The target is the response regulator receiver domain-containing protein from Pontibacter.

Target sequence: MNKLTNILLVDDDPIANYVNKTLLEKIDGVEQVTTAPNGKVALQLLEQQTSPNNTPDLILLDINMPVMNGIEFMQAYKELAIEGKETIKVIILTTSNHPRDLACFTDLPIAGFLNKPLTSGKISGLLDEHFPA

Starting binder: SIVRELEREIENAKELSDENKDDLRMLVKRLAGFIKVANGEEGVDGLDPPDDLKAFLKKNPGHLEEYARKLERYIREYMEYVKAEAAQ

Predicted complex (target, then binder):
């Protein structure tokens, strides 16, 4: 079972990244929250891993971003060869619960979805589901 | 001030759990930091933003008020989310 230590936040809104980092830093054991403003930078960060300890345990991914959106990121991520990839949980942050809006991810390697806004309660649910003690 | 108004609103909201209030208190403290920097009372390095936010703010110092408004809106959206759940 993976302990949640390293988190990658991917969102083009700097305030969303700032708020989510503030909430995630409350989690016991979290040592690093890294931000990326789009999917391209997120991929670069993943490809530049020089230490296994820097591989994220959790990626929180927004869908609508410039340069490389969340769908394009997941398509490239699916083909990405990095050490420890199979243990990474990718959770999509969305403003929609409509099945049609979520169907874009059916064949992509995601662990789930969370509706915005992120709260400590939603974080606790994510931990219980994906990082059980 | 807006900070004091939000603090009062948070403490008086019956729909908010202690966990909700802790989240919101932390966010309001961060908002207070943005306002202090915007007013010239502290430097940008007194904030704890992600690296991309820090670089952006140094390049675009006039955006602090916009970011403060966005953070205030997030705080209010959080409270509205909780109130909507409680009404179900």
């Amino acid at each position: 079972m993976n302990k949640l230590t390293n988190i990658l936040l991917v969102d083009d809104d700097p305030i969303a990244n700032y708020v989510n980092k503030t909430l995630l830093e409350k989690i016991d054991g979290v040592e690093q929250v890294t931000t990326a403003p789009n999917g391209k930078v997120a991929l670069q960060l993943l490809e530049q891993q020089t230490s296994p300890n820097n591989t994220p345990d959790l990626i929180l991914l927004d869908i609508n971003m410039p340069v490389m959106n969340g769908i394009e990121f997941m398509q490239a991520y699916k083909e990405l060869a990095i050490e420890g990839k199979e243990t990474i949980k990718v959770i999509i942050l969305t403003t929609s619960n409509h099945p049609r809006d979520l169907a874009c991810f059916t064949d992509l390697p995601i662990a789930g979805f969370l509706n915005k806004p992120l709260t400590s309660g939603k974080i606790s649910g994510l931990l219980d589901e994906h990082f059980p003690a | 001030s807006i900070v004091r108004e939000l603090e009062r609103e948070i403490e008086n909201a019956k729909e908010l759990s202690d966990e909700n209030k802790d989240d919101l208190r932390m966010l309001v403290k961060r908002l207070a930091g943005f306002i202090k920097v915007a007013n010239g009372e502290e430097g940008v390095d007194g904030l704890d933003p992600p690296d991309d936010l820090k670089a952006f703010l140094k390049k675009n110092p006039g955006h602090l008020e916009e970011y403060a408004r966005k953070l205030e809106r997030y705080i209010r959206e959080y409270m509205e989310y909780v109130k909507a759940e409680a009404a179900q």

Every structure and outcome here comes from prediction, and none has been measured.

## Mutant 1: position 34

The edit p.Phe34Arg ranks far lower than the starting design, which remains the incumbent. Phe34, in binder helix 2, rests against target Tyr18. With arginine there, the complex cannot be modelled reliably, so there are no new contacts to inspect. A flexible, charged side chain is probably a poor substitute for a nonpolar ring at this site.

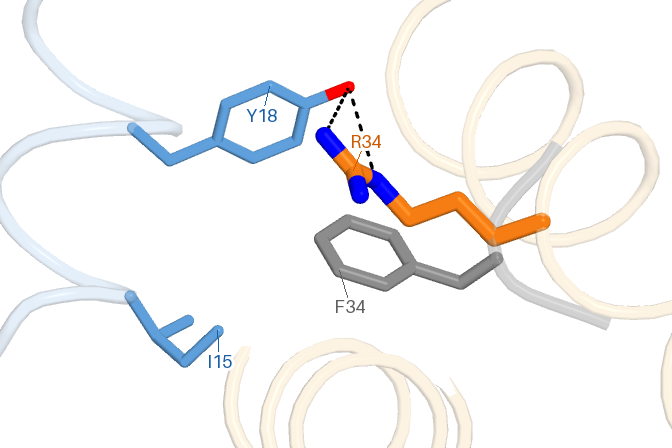
The edit p.Phe34Arg, with the old side chain in gray, the new one in orange, and target Ile15 and Tyr18 in blue. Here and below, any dashes link polar atoms that lie close in one sampled model; the text counts only contacts that most of the models share.

## Mutant 2: position 67

With p.Tyr67Ser, predicted binding is about the same, and the edit is not kept. Tyr67 in binder helix 4 covers target Pro14 and Ile15, while serine reaches only Ile15. Other contacts rearrange, including a new hydrogen bond from binder Asp52 to target Tyr18, and may offset the missing ring.

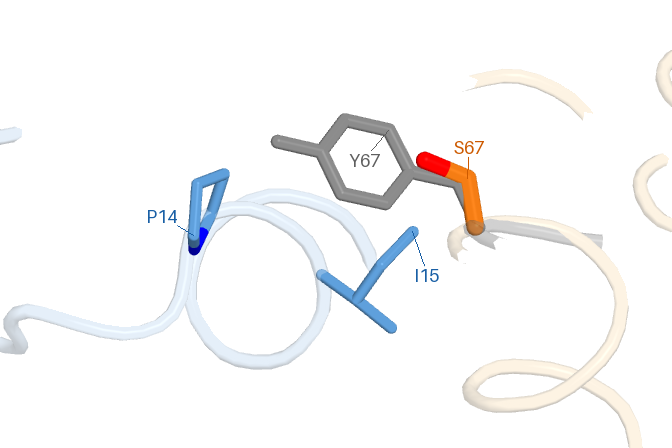
The edit p.Tyr67Ser beside target Pro14 and Ile15.

## Mutant 3: position 30

The edit p.Arg30Lys ranks about level with the incumbent, which stays. Arg30 in binder helix 2 hydrogen-bonds to target Tyr18, lies against Tyr18 and Thr22, and forms a salt bridge with Glu25. Lysine retains only the packing against Tyr18, suggesting that arginine's polar interactions add little.

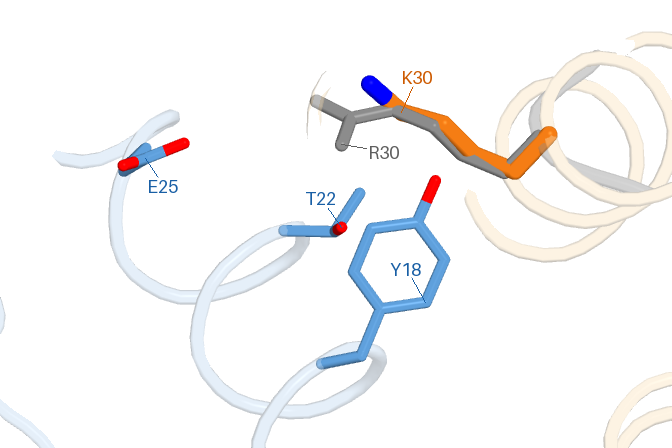
Target Tyr18, Thr22 and Glu25 around p.Arg30Lys.

## Mutant 4: positions 23 and 74

Together, p.Asp23Leu and p.Tyr74Phe give a large predicted loss and are dropped. Asp23 in binder helix 2 forms a salt bridge with target Lys26 and hydrogen-bonds to Ser120. Leucine can do neither and touches only target Leu23. In helix 4, binder residue 74 keeps target Val19 but trades Pro117 for Ile15. The lost polar bonds are a plausible cause, though neither edit is tested alone.

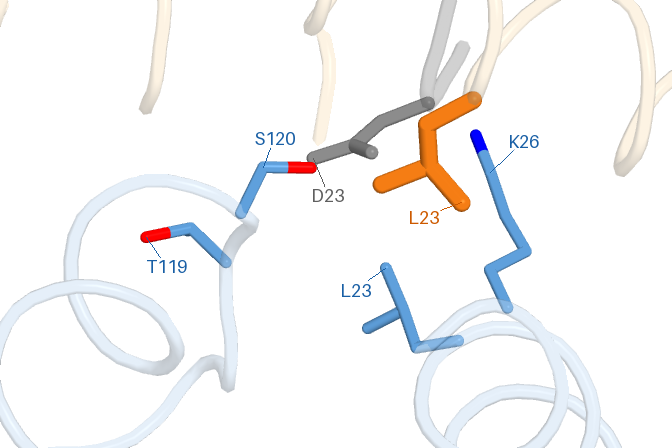
The edit p.Asp23Leu with target Leu23, Lys26, Thr119 and Ser120.

## Mutant 5: positions 23 and 26

The pair p.Asp23Pro and p.Met26Gln is far inferior by the score, and the incumbent stands. Binder residue 23 again loses its bonds to target Lys26 and Ser120, and proline may also distort helix 2. One turn along, Gln26 keeps methionine's contact with target Thr22 but not with Lys26. Suspicion falls again on removing Asp23, although the second edit could contribute.

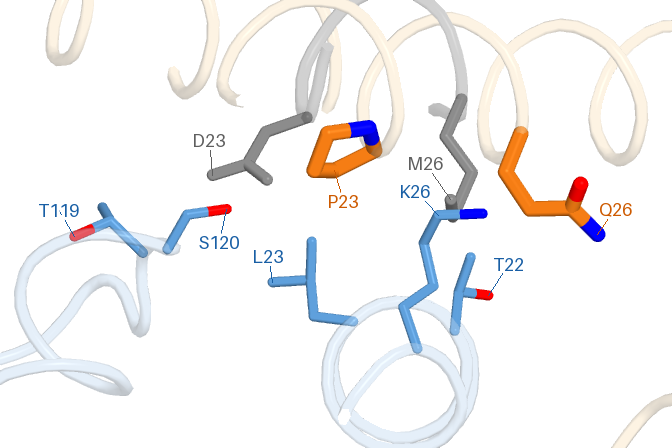
The edits p.Asp23Pro and p.Met26Gln near target Thr22, Leu23, Lys26 and Ser120.

## Mutant 6: position 50

The edit p.Pro50Trp leaves the ranking essentially unchanged and is not adopted. Pro50, in a binder loop, meets target Asn17, Tyr18, Lys21 and Thr35, whereas the larger tryptophan meets only Lys21. Proline's broad footprint thus appears dispensable.

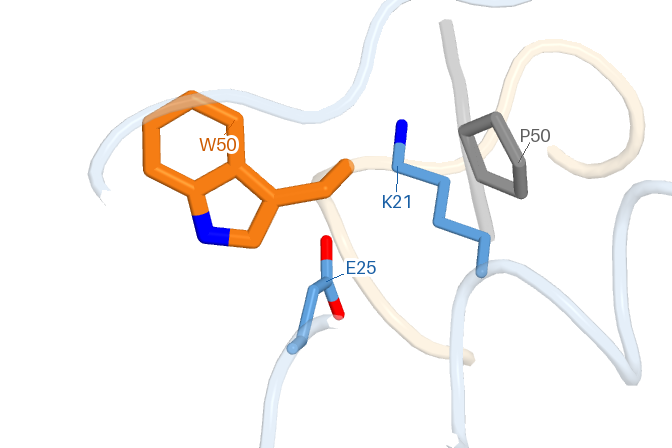
The edit p.Pro50Trp near target Lys21 and Glu25, with the old binder overlaid on the new pose.

## Mutant 7: positions 30 and 49

Combining p.Arg30Ile and p.Pro49Val brings no clear predicted gain or loss, so neither is kept. Binder Ile30 still leans on target Tyr18 without arginine's polar bonds, while loop residue 49 loses its contact with that ring. Binder Phe34 switches from target Tyr18 to Ile15. This side of the interface seems to accept several arrangements.

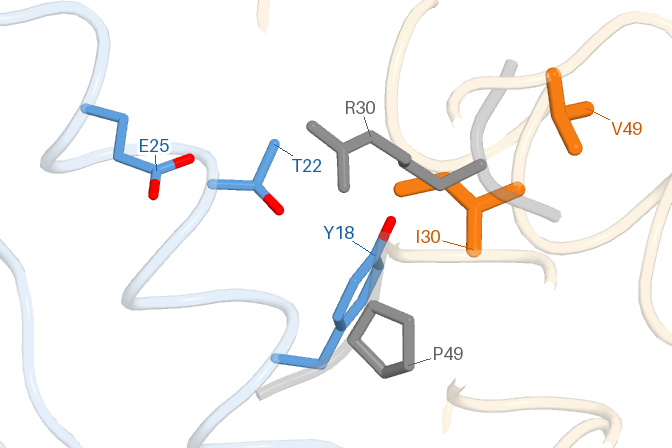
The edits p.Arg30Ile and p.Pro49Val with target Tyr18, Thr22 and Glu25.

## Mutant 8: position 34

Predicted binding is much weaker with p.Phe34Tyr, and phenylalanine stays. The new ring still meets target Tyr18, and binder Pro49 loses a contact with Tyr18 that mutant 7 gives up without penalty. The contacts therefore do not explain the drop. One possibility is that the added hydroxyl is costly to bury.

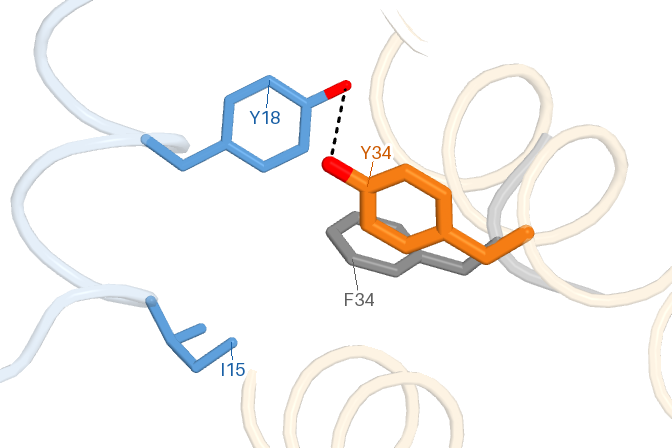
The edit p.Phe34Tyr beside target Ile15 and Tyr18.

## Mutant 9: positions 19 and 27

The mutant carrying p.Glu19Asp and p.Leu27Asp, both in helix 2, ranks far lower and is discarded. The shorter Asp19 loses steady contact with target Ser120. Asp27 exchanges leucine's packing against target Val19 and Thr22 for a salt bridge with Lys26. The binder shifts, and its Asp23 stops hydrogen-bonding to Ser120. Placing a charge over a largely nonpolar patch is a likely cost, but the two edits cannot be separated.

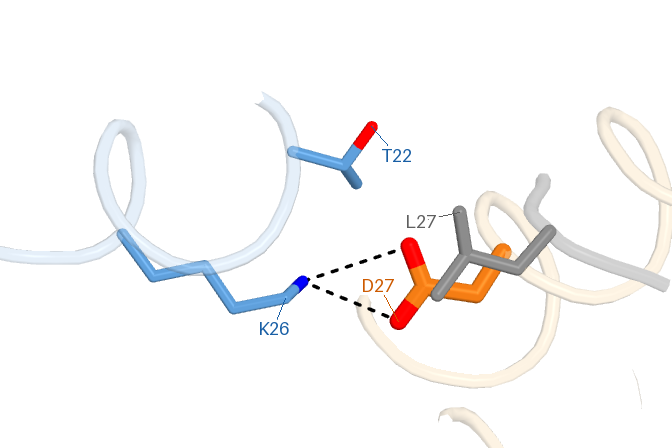
The edit p.Leu27Asp near target Thr22 and Lys26, with the old binder superimposed on the new pose.

## Mutant 10: positions 34 and 78

The edits p.Phe34His and p.Tyr78Asp produce a large predicted loss, leaving the incumbent in place. They replace the binder rings that meet target Tyr18 and Thr119, respectively, and the mutant has no dependable placement on the target. Greater polarity at either position could be responsible.

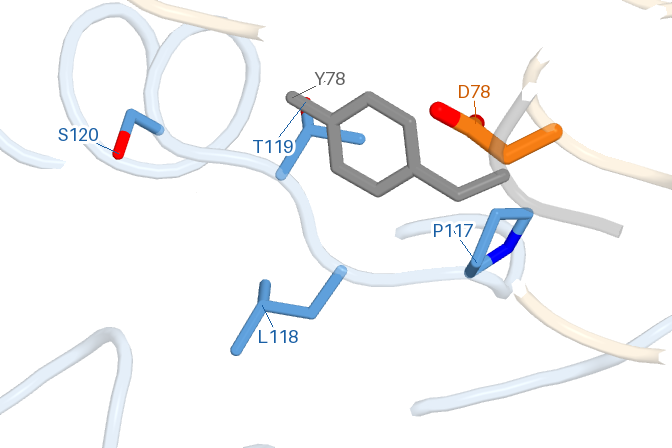
The edit p.Tyr78Asp near target Pro117, Leu118, Thr119 and Ser120, with the mutant overlaid on the earlier design's pose.

## Mutant 11: position 20

The edit p.Asn20Asp ranks higher, and this mutant becomes the incumbent. Asn20 in binder helix 2 has no steady target contact, and aspartate only grazes target Ser120. Elsewhere, binder Phe34 moves from target Tyr18 to Ile15, binder Asp52 settles against Tyr18 with a hydrogen bond, and binder Asp23 loses part of its hold on Ser120. A negative charge may suit the start of the target helix at Ser120, but the direct contact alone hardly explains the gain.

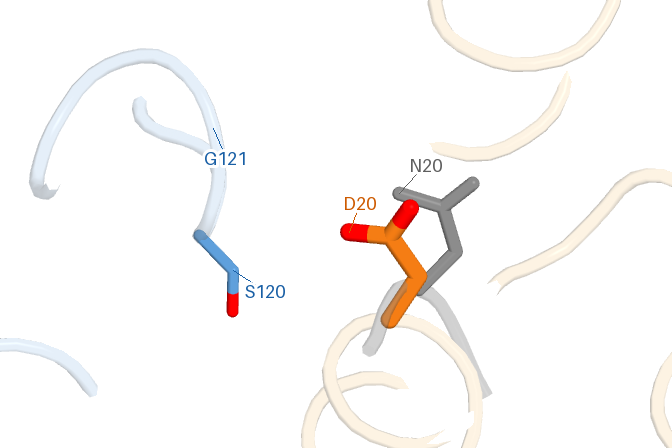
The edit p.Asn20Asp beside target Ser120 and Gly121.

## Mutant 12: positions 19 and 81

With p.Glu19Gln and p.Tyr81Glu, predicted binding is stronger, and both edits join Asp20 in the new incumbent. Binder Gln19 keeps the contact with target Ser120. In helix 4, Glu81 preserves tyrosine's contacts with target Thr119 and Lys122, reaches Pro117, and adds a salt bridge to Lys122. That charge pairing is a plausible source of the gain, though neutralizing binder residue 19 may also help. Binder Asp23 loses its remaining hydrogen bond to Ser120, so that bond appears optional.

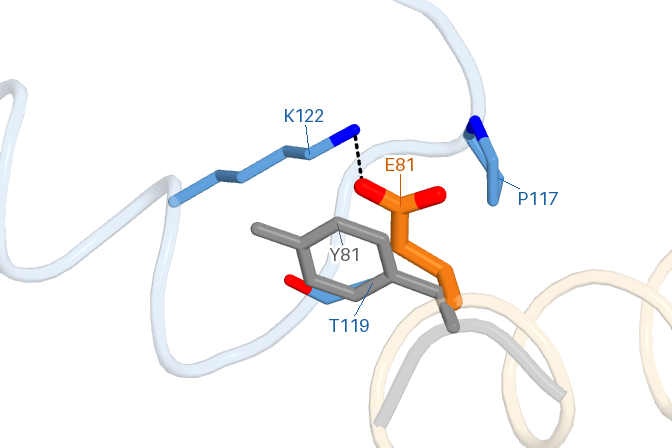
Target Pro117, Thr119 and Lys122 around p.Tyr81Glu.

## Mutant 13: position 85

By the score, p.Glu85Thr is roughly equal to the incumbent and is not carried forward. Glu85, near the end of binder helix 4, only brushes target Thr119 and Lys122, and threonine makes no lasting contact. The result fits a position on the rim of the interface.

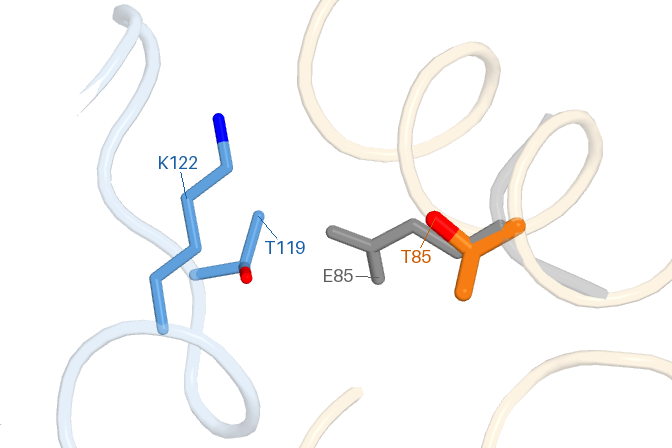
The edit p.Glu85Thr with target Thr119 and Lys122.

## Mutant 14: positions 52 and 56

The helix 3 edits p.Asp52Ile and p.Phe56Trp are together inferior by the score and are dropped. Isoleucine gives up aspartate's hydrogen bond and packing with target Tyr18. Binder Phe56 spans target Pro14, Ile15 and Tyr18, but tryptophan touches only Pro14. The missing bond, a poor fit of the larger ring, or both may account for the loss.

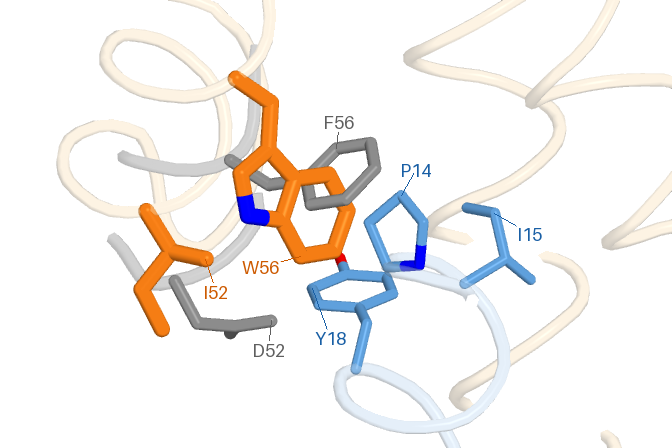
The edits p.Phe56Trp and p.Asp52Ile near target Pro14, Ile15 and Tyr18, with the old binder overlaid on the new pose.

## Mutant 15: positions 34 and 71

Pairing p.Phe34Tyr with p.Leu71Val makes predicted binding far weaker, so the incumbent holds. Binder residue 34 leaves target Ile15 and only skims Tyr18. In helix 4, valine loses leucine's faint contacts with target Ile15 and Val19. Tyrosine alone causes a large loss in mutant 8, making it the likelier cause here.

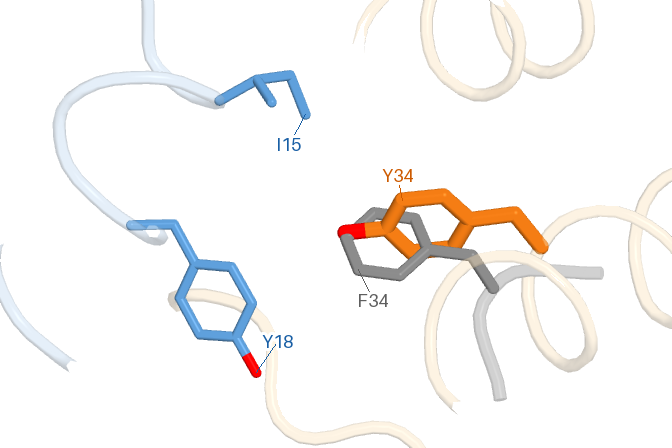
Target Ile15 and Tyr18 next to p.Phe34Tyr.

## Mutant 16: position 81

The edit p.Glu81Asp makes little difference to the ranking, and glutamate stays. The shorter side chain gives up packing against target Thr119 and Lys122 but keeps the Pro117 contact and the Lys122 salt bridge. Charge seems to matter more than length, although new hydrogen bonds from binder Asp23 and Tyr78 to target Ser120 may compensate.

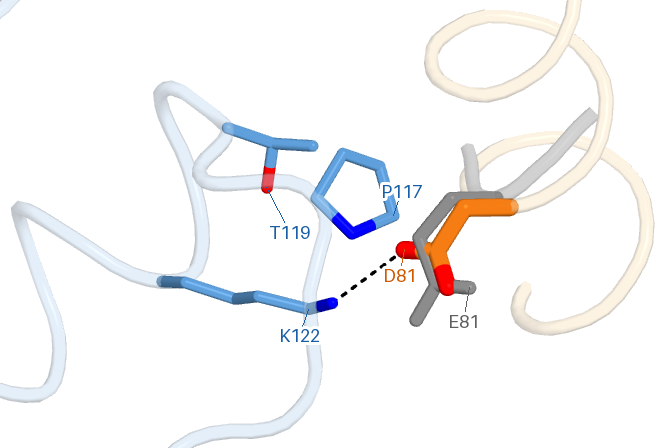
The edit p.Glu81Asp with target Pro117, Thr119 and Lys122.

## Mutant 17: position 34

The edit p.Phe34Glu ranks far lower and is not kept. Glutamate trades the ring's contact with target Ile15 for a hydrogen bond to Tyr18, while binder Asp52 loses its own bond to Tyr18. As with the other replacements here, a more polar side chain seems unable to stand in for phenylalanine.

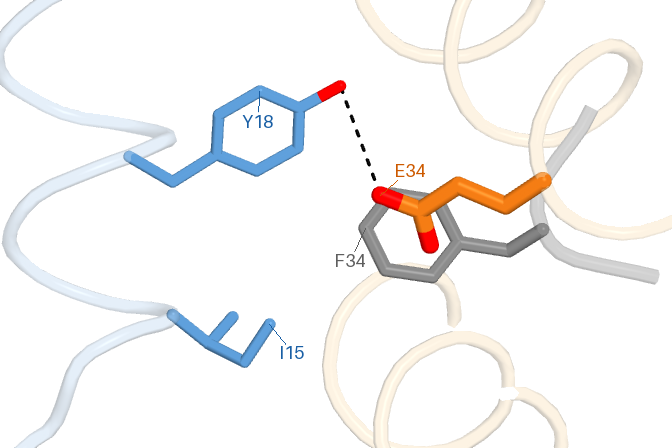
The edit p.Phe34Glu beside target Ile15 and Tyr18.

## Final design

The best design overall is mutant 12, which carries p.Glu19Gln, p.Asn20Asp and p.Tyr81Glu. It is superior to the start by the score, and its interface is predicted with confidence.

Final binder: SIVRELEREIENAKELSDQDKDDLRMLVKRLAGFIKVANGEEGVDGLDPPDDLKAFLKKNPGHLEEYARKLERYIREYMEEVKAEAAQ

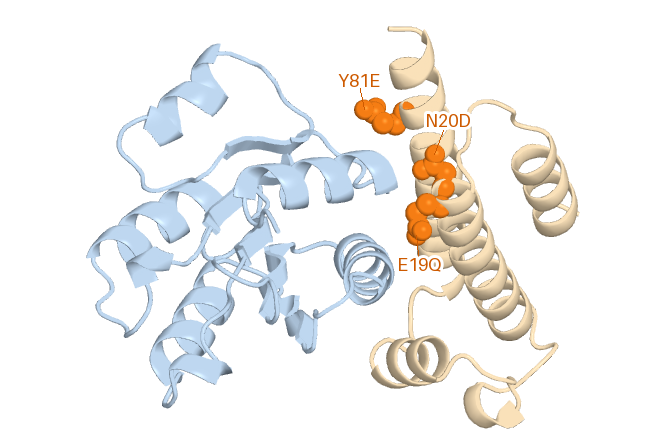
The whole final complex, with the target in pale blue, the binder in pale orange, and side chains that differ from the start as orange spheres.

## What this target wants

The predictions favor nonpolar cover for the target helix bearing Pro14, Ile15, Tyr18 and Val19, supplied by binder Leu27, Phe34, Phe56 and Tyr74. Phe34 has the strongest support, since even tyrosine brings a large predicted loss. Evidence for the others comes from paired edits.

Around that patch, they favor acidic binder residues: Asp23 facing target Lys26, Asp20 near Ser120, glutamate or aspartate at 81 facing Lys122, and possibly Asp52 bonding to Tyr18. Of these, only Asp20 has a gain isolated by a single edit.

Binder positions 30, 49, 50, 67 and 85 tolerate the replacements tried. The predictions argue against polar or charged side chains at 34 and, less certainly, against removing Asp23, enlarging Phe56, or putting aspartate in place of Leu27 or Tyr78.